Mutations in a minibinder against a VOC domain-containing protein

The target was a VOC domain-containing protein from the Terrabacteria group.

Target sequence: MTTLKFHHIGRPVSLATIADNPATKYSSLFDMYSLDQQNDLTIPIELHAFGPNCSLDPLIQEQFHVAFTVDDIETALQGQEIIMSLYEPFKGYRCAMVLENGQPVELIETSLSEREIWGDGIFRNSVLYPDGDQR

Starting binder sequence: NQVKKLLRLIPLLAKFIAGEATDEEVKEIIELFDQLDERYRKVAMILGSWLAEKQEEKKKKKKKKQ

Structure prediction before any mutation:
Amino acid sequence: MTTLKFHHIGRPVSLATIADNPATKYSSLFDMYSLDQQNDLTIPIELHAFGPNCSLDPLIQEQFHVAFTVDDIETALQGQEIIMSLYEPFKGYRCAMVLENGQPVELIETSLSEREIWGDGIFRNSVLYPDGDQR
Amino acid sequence: NQVKKLLRLIPLLAKFIAGEATDEEVKEIIELFDQLDERYRKVAMILGSWLAEKQEEKKKKKKKKQ
Repeated sequence: MTTLKFHHIGRPVSLATIADNPATKYSSLFDMYSLDQQNDLTIPIELHAFGPNCSLDPLIQEQFHVAFTVDDIETALQGQEIIMSLYEPFKGYRCAMVLENGQPVELIETSLSEREIWGDGIFRNSVLYPDGDQR
Repeated sequence: NQVKKLLRLIPLLAKFIAGEATDEEVKEIIELFDQLDERYRKVAMILGSWLAEKQEEKKKKKKKKQ
């Protein structure tokens, strides 16, 4: 039995919205820019902007997503409409995206703590950021 | 099941924000909101608002093409 635990929400934004922020990270894997937004609501928000060469499903580029952690991601993916195939962006962190009732949903299986996920140390040797981060 | 309620509530809230929700849809919004915990209520409000903004932007783009 797979239990979903809320993790974060993601919002597509224009490149102009995040391009000049020094904390914005770039992924050549997806031609995608990402910025972790702090807020007082204690709800983690990821902002994403997408370049013209992004290979991700158009729904991921156009729509927000909601992300949940799961204990067993392969079980959680059974019978789902997958719009981003399971991969490991960071060591110990696997994710996929599915379409649920027209809504992009991210599923995450991870052994990492929240500090490790949102911290800076794991990006140097990651599939998502093969060129290193922009700090 | 909090997750299913959240995912169902989001498009209803966007419709409500746009002024397009029916009386029955408003009743469903109230029921779902009452059944969600506080964190998921906040998430639903944020995502419903973002969805409404996205849908309004699409309407403006279609209007300008005329």

All structures here were computer models of the binder with its target, and all outcomes were predicted from those models rather than measured.

(1) Alanine in place of the binder's Leu7, asparagine in place of Arg39 and arginine in place of Tyr40 gave a far poorer predicted binder than the starting design, which served as the reference. Leu7 had rested against target Glu100 and Val105, Arg39 had touched target Phe6 and hydrogen-bonded to the Thr42 backbone, and Tyr40 had met target Phe6 and Phe68. The variant could not be placed reliably on the target, possibly because it gave up nonpolar surface on both contacting helices.

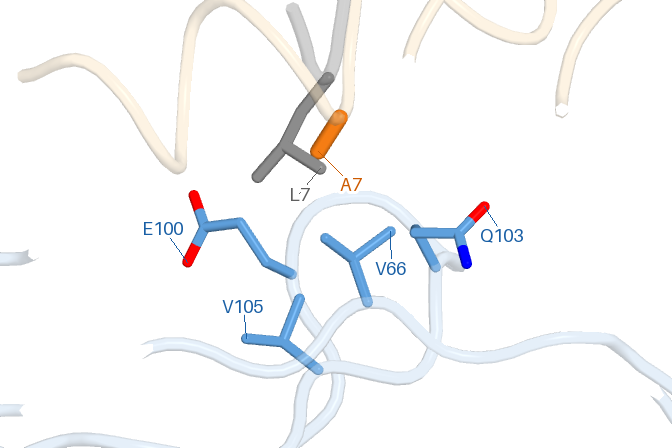
Alanine (orange) in place of binder Leu7 (gray), with target Val66, Glu100, Gln103 and Val105 (blue). Throughout, dashed lines are the polar contacts of just the one model drawn; the discussion ignores those that don't recur across predictions.

(2) With phenylalanine in place of Tyr40, leucine in place of Val43 and aspartate in place of Glu53, predicted affinity was much lower. These helix 3 positions had engaged target Phe6 and Phe68, Phe6 and Ile43, and Arg11, respectively. No dependable model of the new complex emerged. Leucine may have fitted badly, or the shorter aspartate may have strained the salt bridge to Arg11, but the effects of these conservative mutations could not be separated.

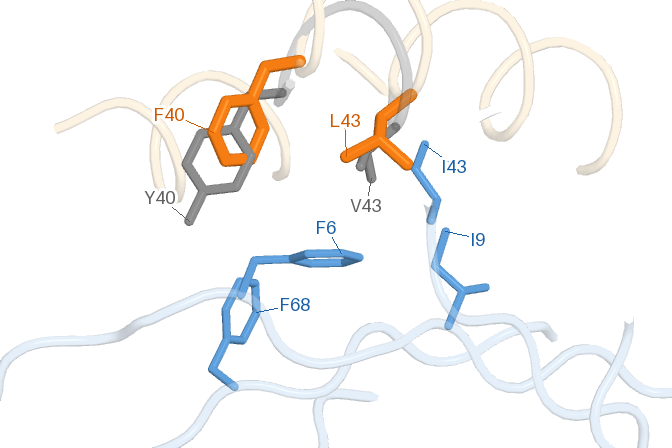
Leucine in place of Val43 and phenylalanine in place of Tyr40, with target Phe6, Ile9, Ile43 and Phe68.

(3) Phenylalanine in place of Val3, valine in place of Leu7 and leucine in place of Ile46 were together predicted to destabilize the complex greatly. In the reference, Val3 lay against target Leu4 and Phe68, Leu7 against target Glu100 and Val105, and Ile46 against target Ile9 and Ile43. The variant's binding geometry was uncertain. Since every replacement was still hydrophobic, side-chain size and branching probably mattered.

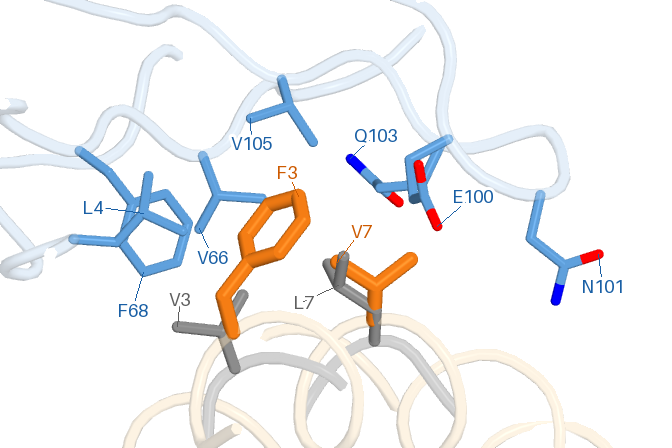
Phenylalanine in place of Val3 and valine in place of Leu7, with target Leu4, Phe68, Glu100 and Val105.

(4) A variant with tyrosine in place of both Trp50 and Lys58 was a poorer predicted binder. On helix 3, Trp50 had spanned target Ile9, Arg11, Ile45 and Phe64, whereas Tyr50 reached only Arg11 and Phe64. Tyr58 lost the lysine's faint contact with target Gln63. Elsewhere, binder Leu47 gained target Val66, while binder Ile10 lost Phe64. The reduced nonpolar contact may have contributed, but neither mutation was tested alone.

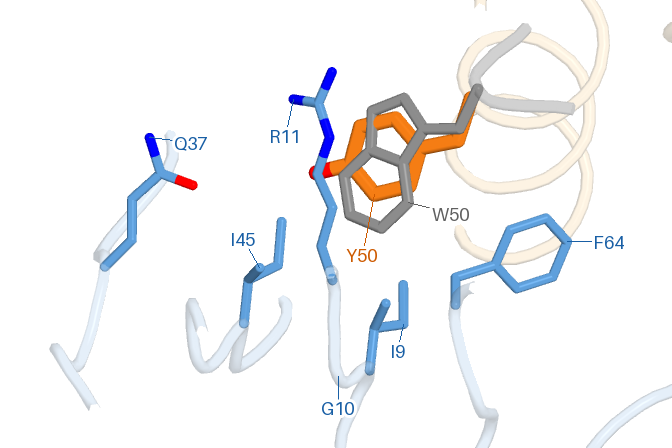
Tyrosine in place of Trp50, with target Ile9, Arg11, Ile45 and Phe64.

(5) Glutamate in place of Leu51 was predicted to be beneficial, and this variant became the reference. The helix 3 position lay against target Phe64 both before and after, so the contacts did not explain the gain. One possibility was that glutamate's methylene groups served the aromatic ring adequately while its charged end suited the surrounding water better than leucine had.

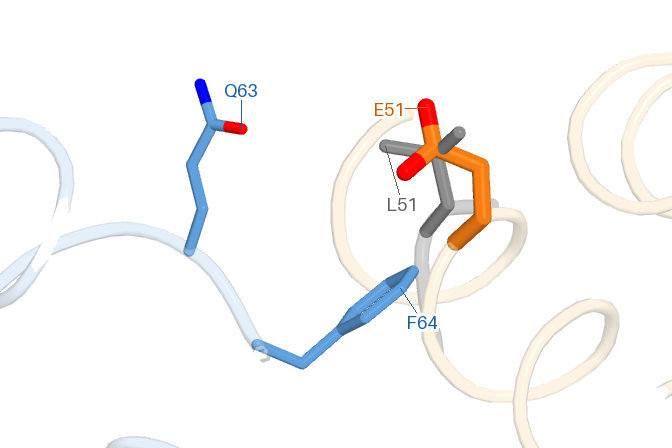
Glutamate in place of Leu51, with target Gln63 and Phe64.

(6) Tryptophan in place of Ile46 lowered predicted affinity sharply. The isoleucine, on helix 3, had nestled against target Ile9 and Ile43, a natural pairing of aliphatic side chains. With tryptophan, the modeling settled on no trustworthy arrangement. Because this mutation stood alone, the loss belonged to position 46, where the broad, rigid indole was probably too large.

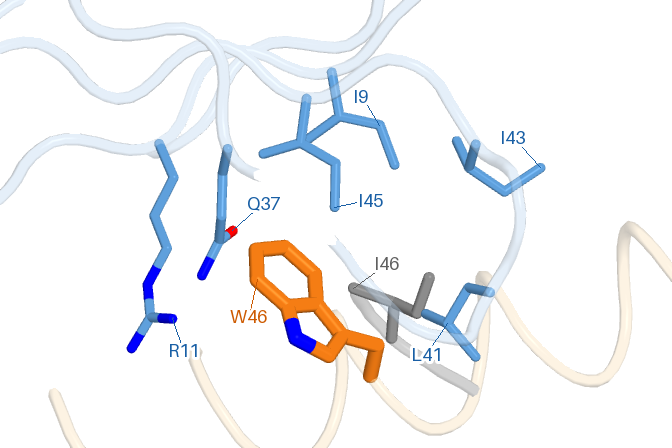
Tryptophan in place of Ile46, with target Ile9, Leu41, Ile43 and Ile45.

(7) Threonine in place of the binder's Val43 was predicted to be deleterious. Valine had contacted target Phe6 and Ile43, and threonine kept only Phe6. Threonine has nearly the shape of valine but exchanges a methyl group for a hydroxyl. The likely cost was therefore a polar group set against a hydrophobic patch that offered little in return for the water it had to shed.

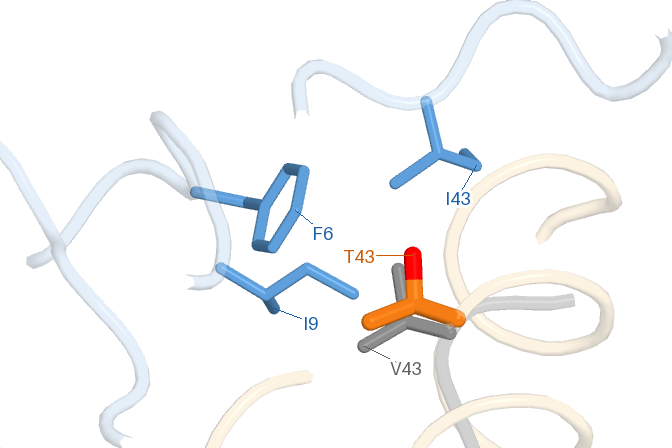
Threonine in place of binder Val43, with target Phe6, Ile9 and Ile43.

(8) Glutamine in place of Lys54 was predicted to be neutral, and the reference stayed as it was. The lysine, on helix 3, had only grazed target Glu62 and Gln63. Glutamine did the same and also brushed target Phe64. The positive charge thus seemed to contribute little, despite having an acidic neighbor on the target.

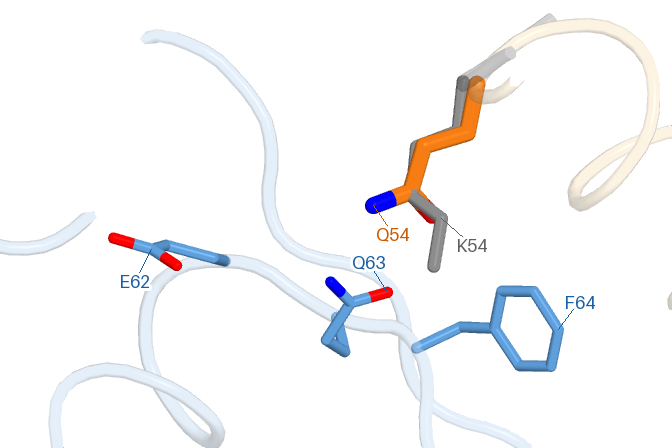
Glutamine in place of Lys54, with target Glu62, Gln63 and Phe64.

(9) Combining alanine in place of Leu7, valine in place of Ile46 and alanine in place of Leu47 produced a much poorer predicted binder. In this reference, Leu7 only skimmed target Val66, Glu100, Gln103 and Val105, but Ile46 and Leu47 together covered target Ile9, Ile43 and Phe64. The variant had no well-defined binding position. Each mutation removed carbon, which plausibly left too little to cover the target's hydrophobic strands.

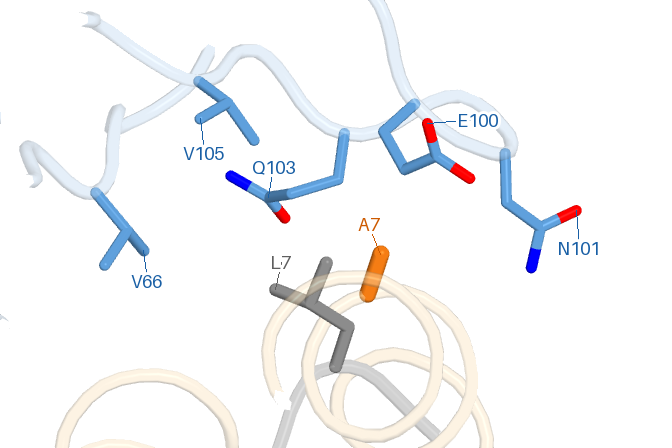
Alanine in place of Leu7, with target Val66, Glu100, Gln103 and Val105.

(10) With isoleucine in place of Asn1 and alanine in place of Lys54, predicted affinity was lower. Position 1, at the binder's tip, made no lasting contact in either form, and Ala54 lost the light touch on target Glu62 and Gln63. Such small differences did not readily account for the result, and neither mutation could be singled out.

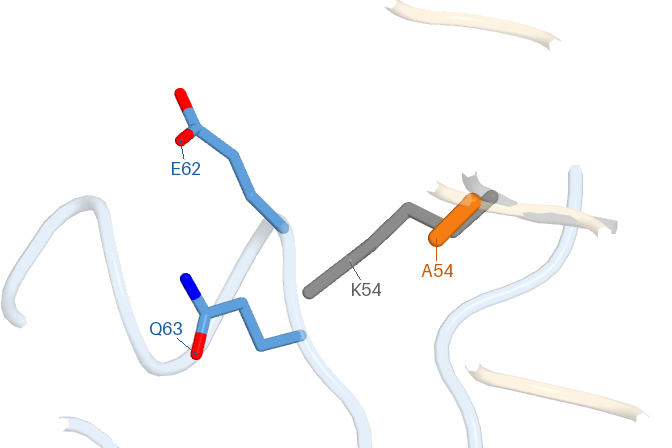
Alanine in place of Lys54, with target Glu62 and Gln63.

(11) Proline in place of Val3 and leucine in place of Trp50 were predicted to stabilize the complex, and both joined Glu51 in the new reference. Pro3 kept the contacts with target Leu4 and Phe68 and sat near the start of helix 1, where proline is usually tolerated. Leu50 held target Arg11 and Phe64 but gave up Ile9 and Ile45, just as Tyr50 had, so that loss alone could not explain variant 4. Binder Leu7 gained target Phe68 and Val105, and binder Ile10 gained target Gln103, while binder Arg39 left target Phe6. A better seating of helix 1 may have underlain the gain, through either mutation or both.

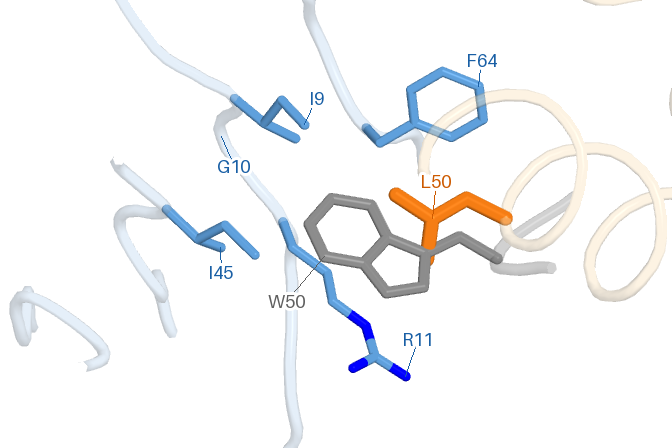
Leucine in place of Trp50, with target Ile9, Arg11, Ile45 and Phe64.

(12) Tyrosine in place of Leu7, paired with alanine in place of Leu47, was predicted to be strongly deleterious. Tyr7 still met target Phe68 and Val105. Leu47 had reached target Ile9, Phe64 and Val66, however, and alanine retained only Phe64. Binder Ile46 picked up target Ile45, and binder Ile10 lost target Gln103. A gap at position 47 was a plausible cause, consistent with variant 9, although the bulkier Tyr7 could have shared the blame.

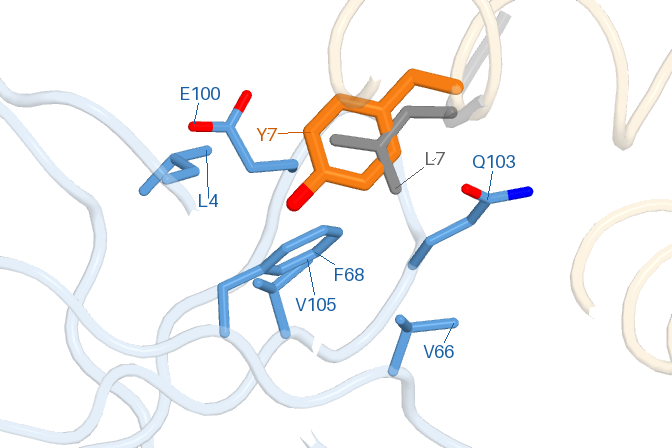
Tyrosine in place of Leu7, with target Phe68, Gln103 and Val105.

(13) Glutamate in place of Leu6 made a far poorer predicted binder. This helix 1 leucine had leaned on target Phe68, and the variant could not be positioned with confidence. The same exchange had been favorable at position 51, beside target Phe64 in a loop. Phe68 belonged to a strand in the hydrophobic patch, where a carboxylate may have had less access to water.

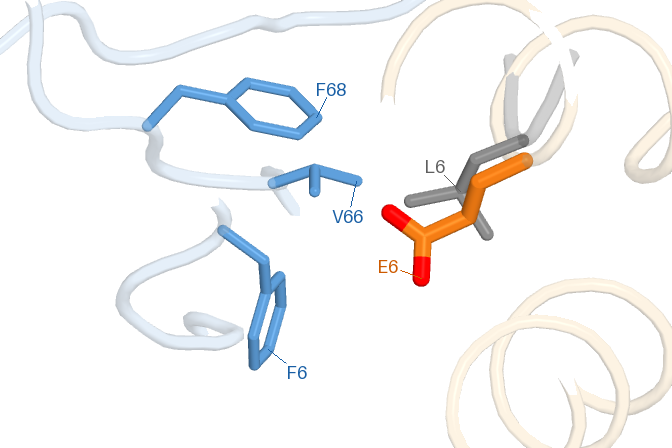
Glutamate in place of Leu6, with target Phe6, Val66 and Phe68.

(14) Isoleucine in place of Arg39 was predicted to destabilize the complex. In the reference, this helix 3 arginine lay along target Ile43, whereas isoleucine made only glancing contact with target Phe6 and Ile43. Arginine's long, flexible side chain apparently reached a surface that the shorter, branched one could not cover, despite being more hydrophobic.

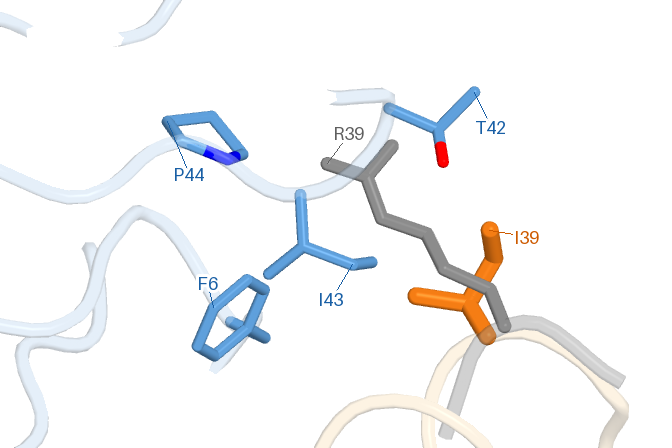
Isoleucine in place of Arg39, with target Phe6, Thr42, Ile43 and Pro44.

(15) Arginine in place of Lys4, isoleucine in place of Val43 and asparagine in place of Lys65 left predicted affinity about the same, and the reference was kept. Binder Ile43 met target Phe6 and Ile43 as valine had. Arg4 brushed target Met1, position 65 still had no stable partner, and binder Arg39 lost its contact with target Ile43. Position 43 appeared to accept an extra carbon on a side chain that stayed nonpolar and beta-branched.

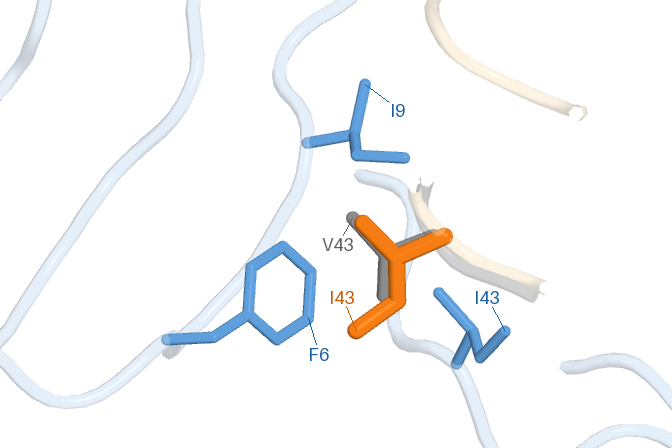
Isoleucine in place of binder Val43, with target Phe6, Ile9 and Ile43.

(16) Lysine in place of Ala14, glutamine in place of Arg41 and isoleucine in place of Val43 gave a better predicted binder, which became the reference. Ala14, on helix 1, had made no lasting contact, but Lys14 hydrogen-bonded to target Gln63 and Gln103 and lay against Phe64. Position 41 had no stable target partner in either form, and binder Ile43 kept valine's contacts. Binder Leu6, Leu7 and Arg39 lost contact with target Phe68, Val105 and Ile43, respectively. Lys14, with its nonpolar stem and polar tip, seemed the likeliest source of the gain, since Ile43 had also appeared in a neutral variant, but it was never tested alone.

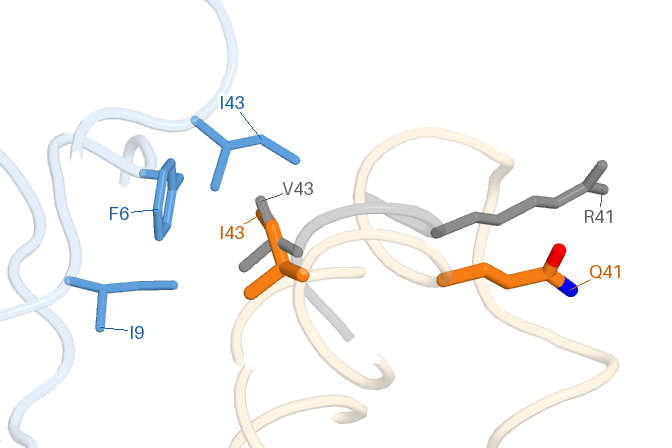
Isoleucine in place of binder Val43 and glutamine in place of Arg41, with target Phe6, Ile9 and Ile43.

Variant 16 was the best design overall and a far better predicted binder than the start, with a confidently modeled interface. It carried the new residues Pro3, Lys14, Gln41, Ile43, Leu50 and Glu51.

Final binder sequence: NQPKKLLRLIPLLKKFIAGEATDEEVKEIIELFDQLDERYQKIAMILGSLEAEKQEEKKKKKKKKQ

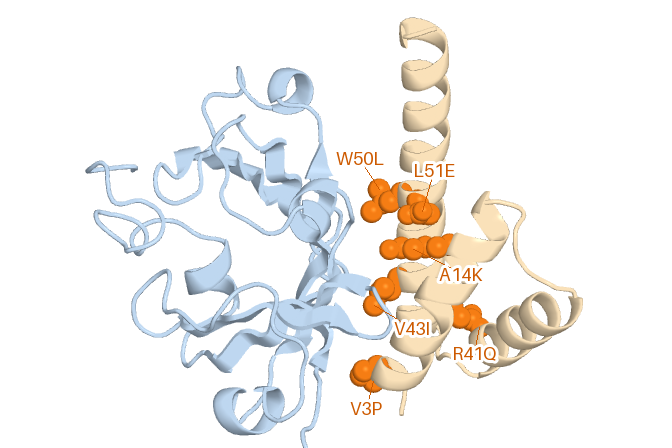
The whole final complex, with the target in pale blue, the binder in pale orange and side chains that differ from the start as orange spheres.

The predictions favored a binder that covered the target's hydrophobic patch with closely fitting side chains. On helix 3, this meant valine or isoleucine at 43, isoleucine at 46 and leucine at 47, facing target Phe6, Ile9, Ile43, Phe64 and Val66, with binder Tyr40 beside Phe6. Leucine sufficed at 50, at least alongside Pro3. On helix 1, nonpolar Pro3, Leu7 and Ile10 covered target Leu4, Phe68 and Phe64.

Around this core, the favored design had long, charged side chains: Lys14 reaching target Gln63 and Gln103, Arg39 bonding to the target's Thr42 backbone, Glu53 pairing with target Arg11, and glutamate at 51. The predictions argued directly against glutamate at 6, isoleucine at 39, threonine at 43 and tryptophan at 46. They also disfavored shrinking Leu7 or Leu47, although that evidence came only from combined mutations.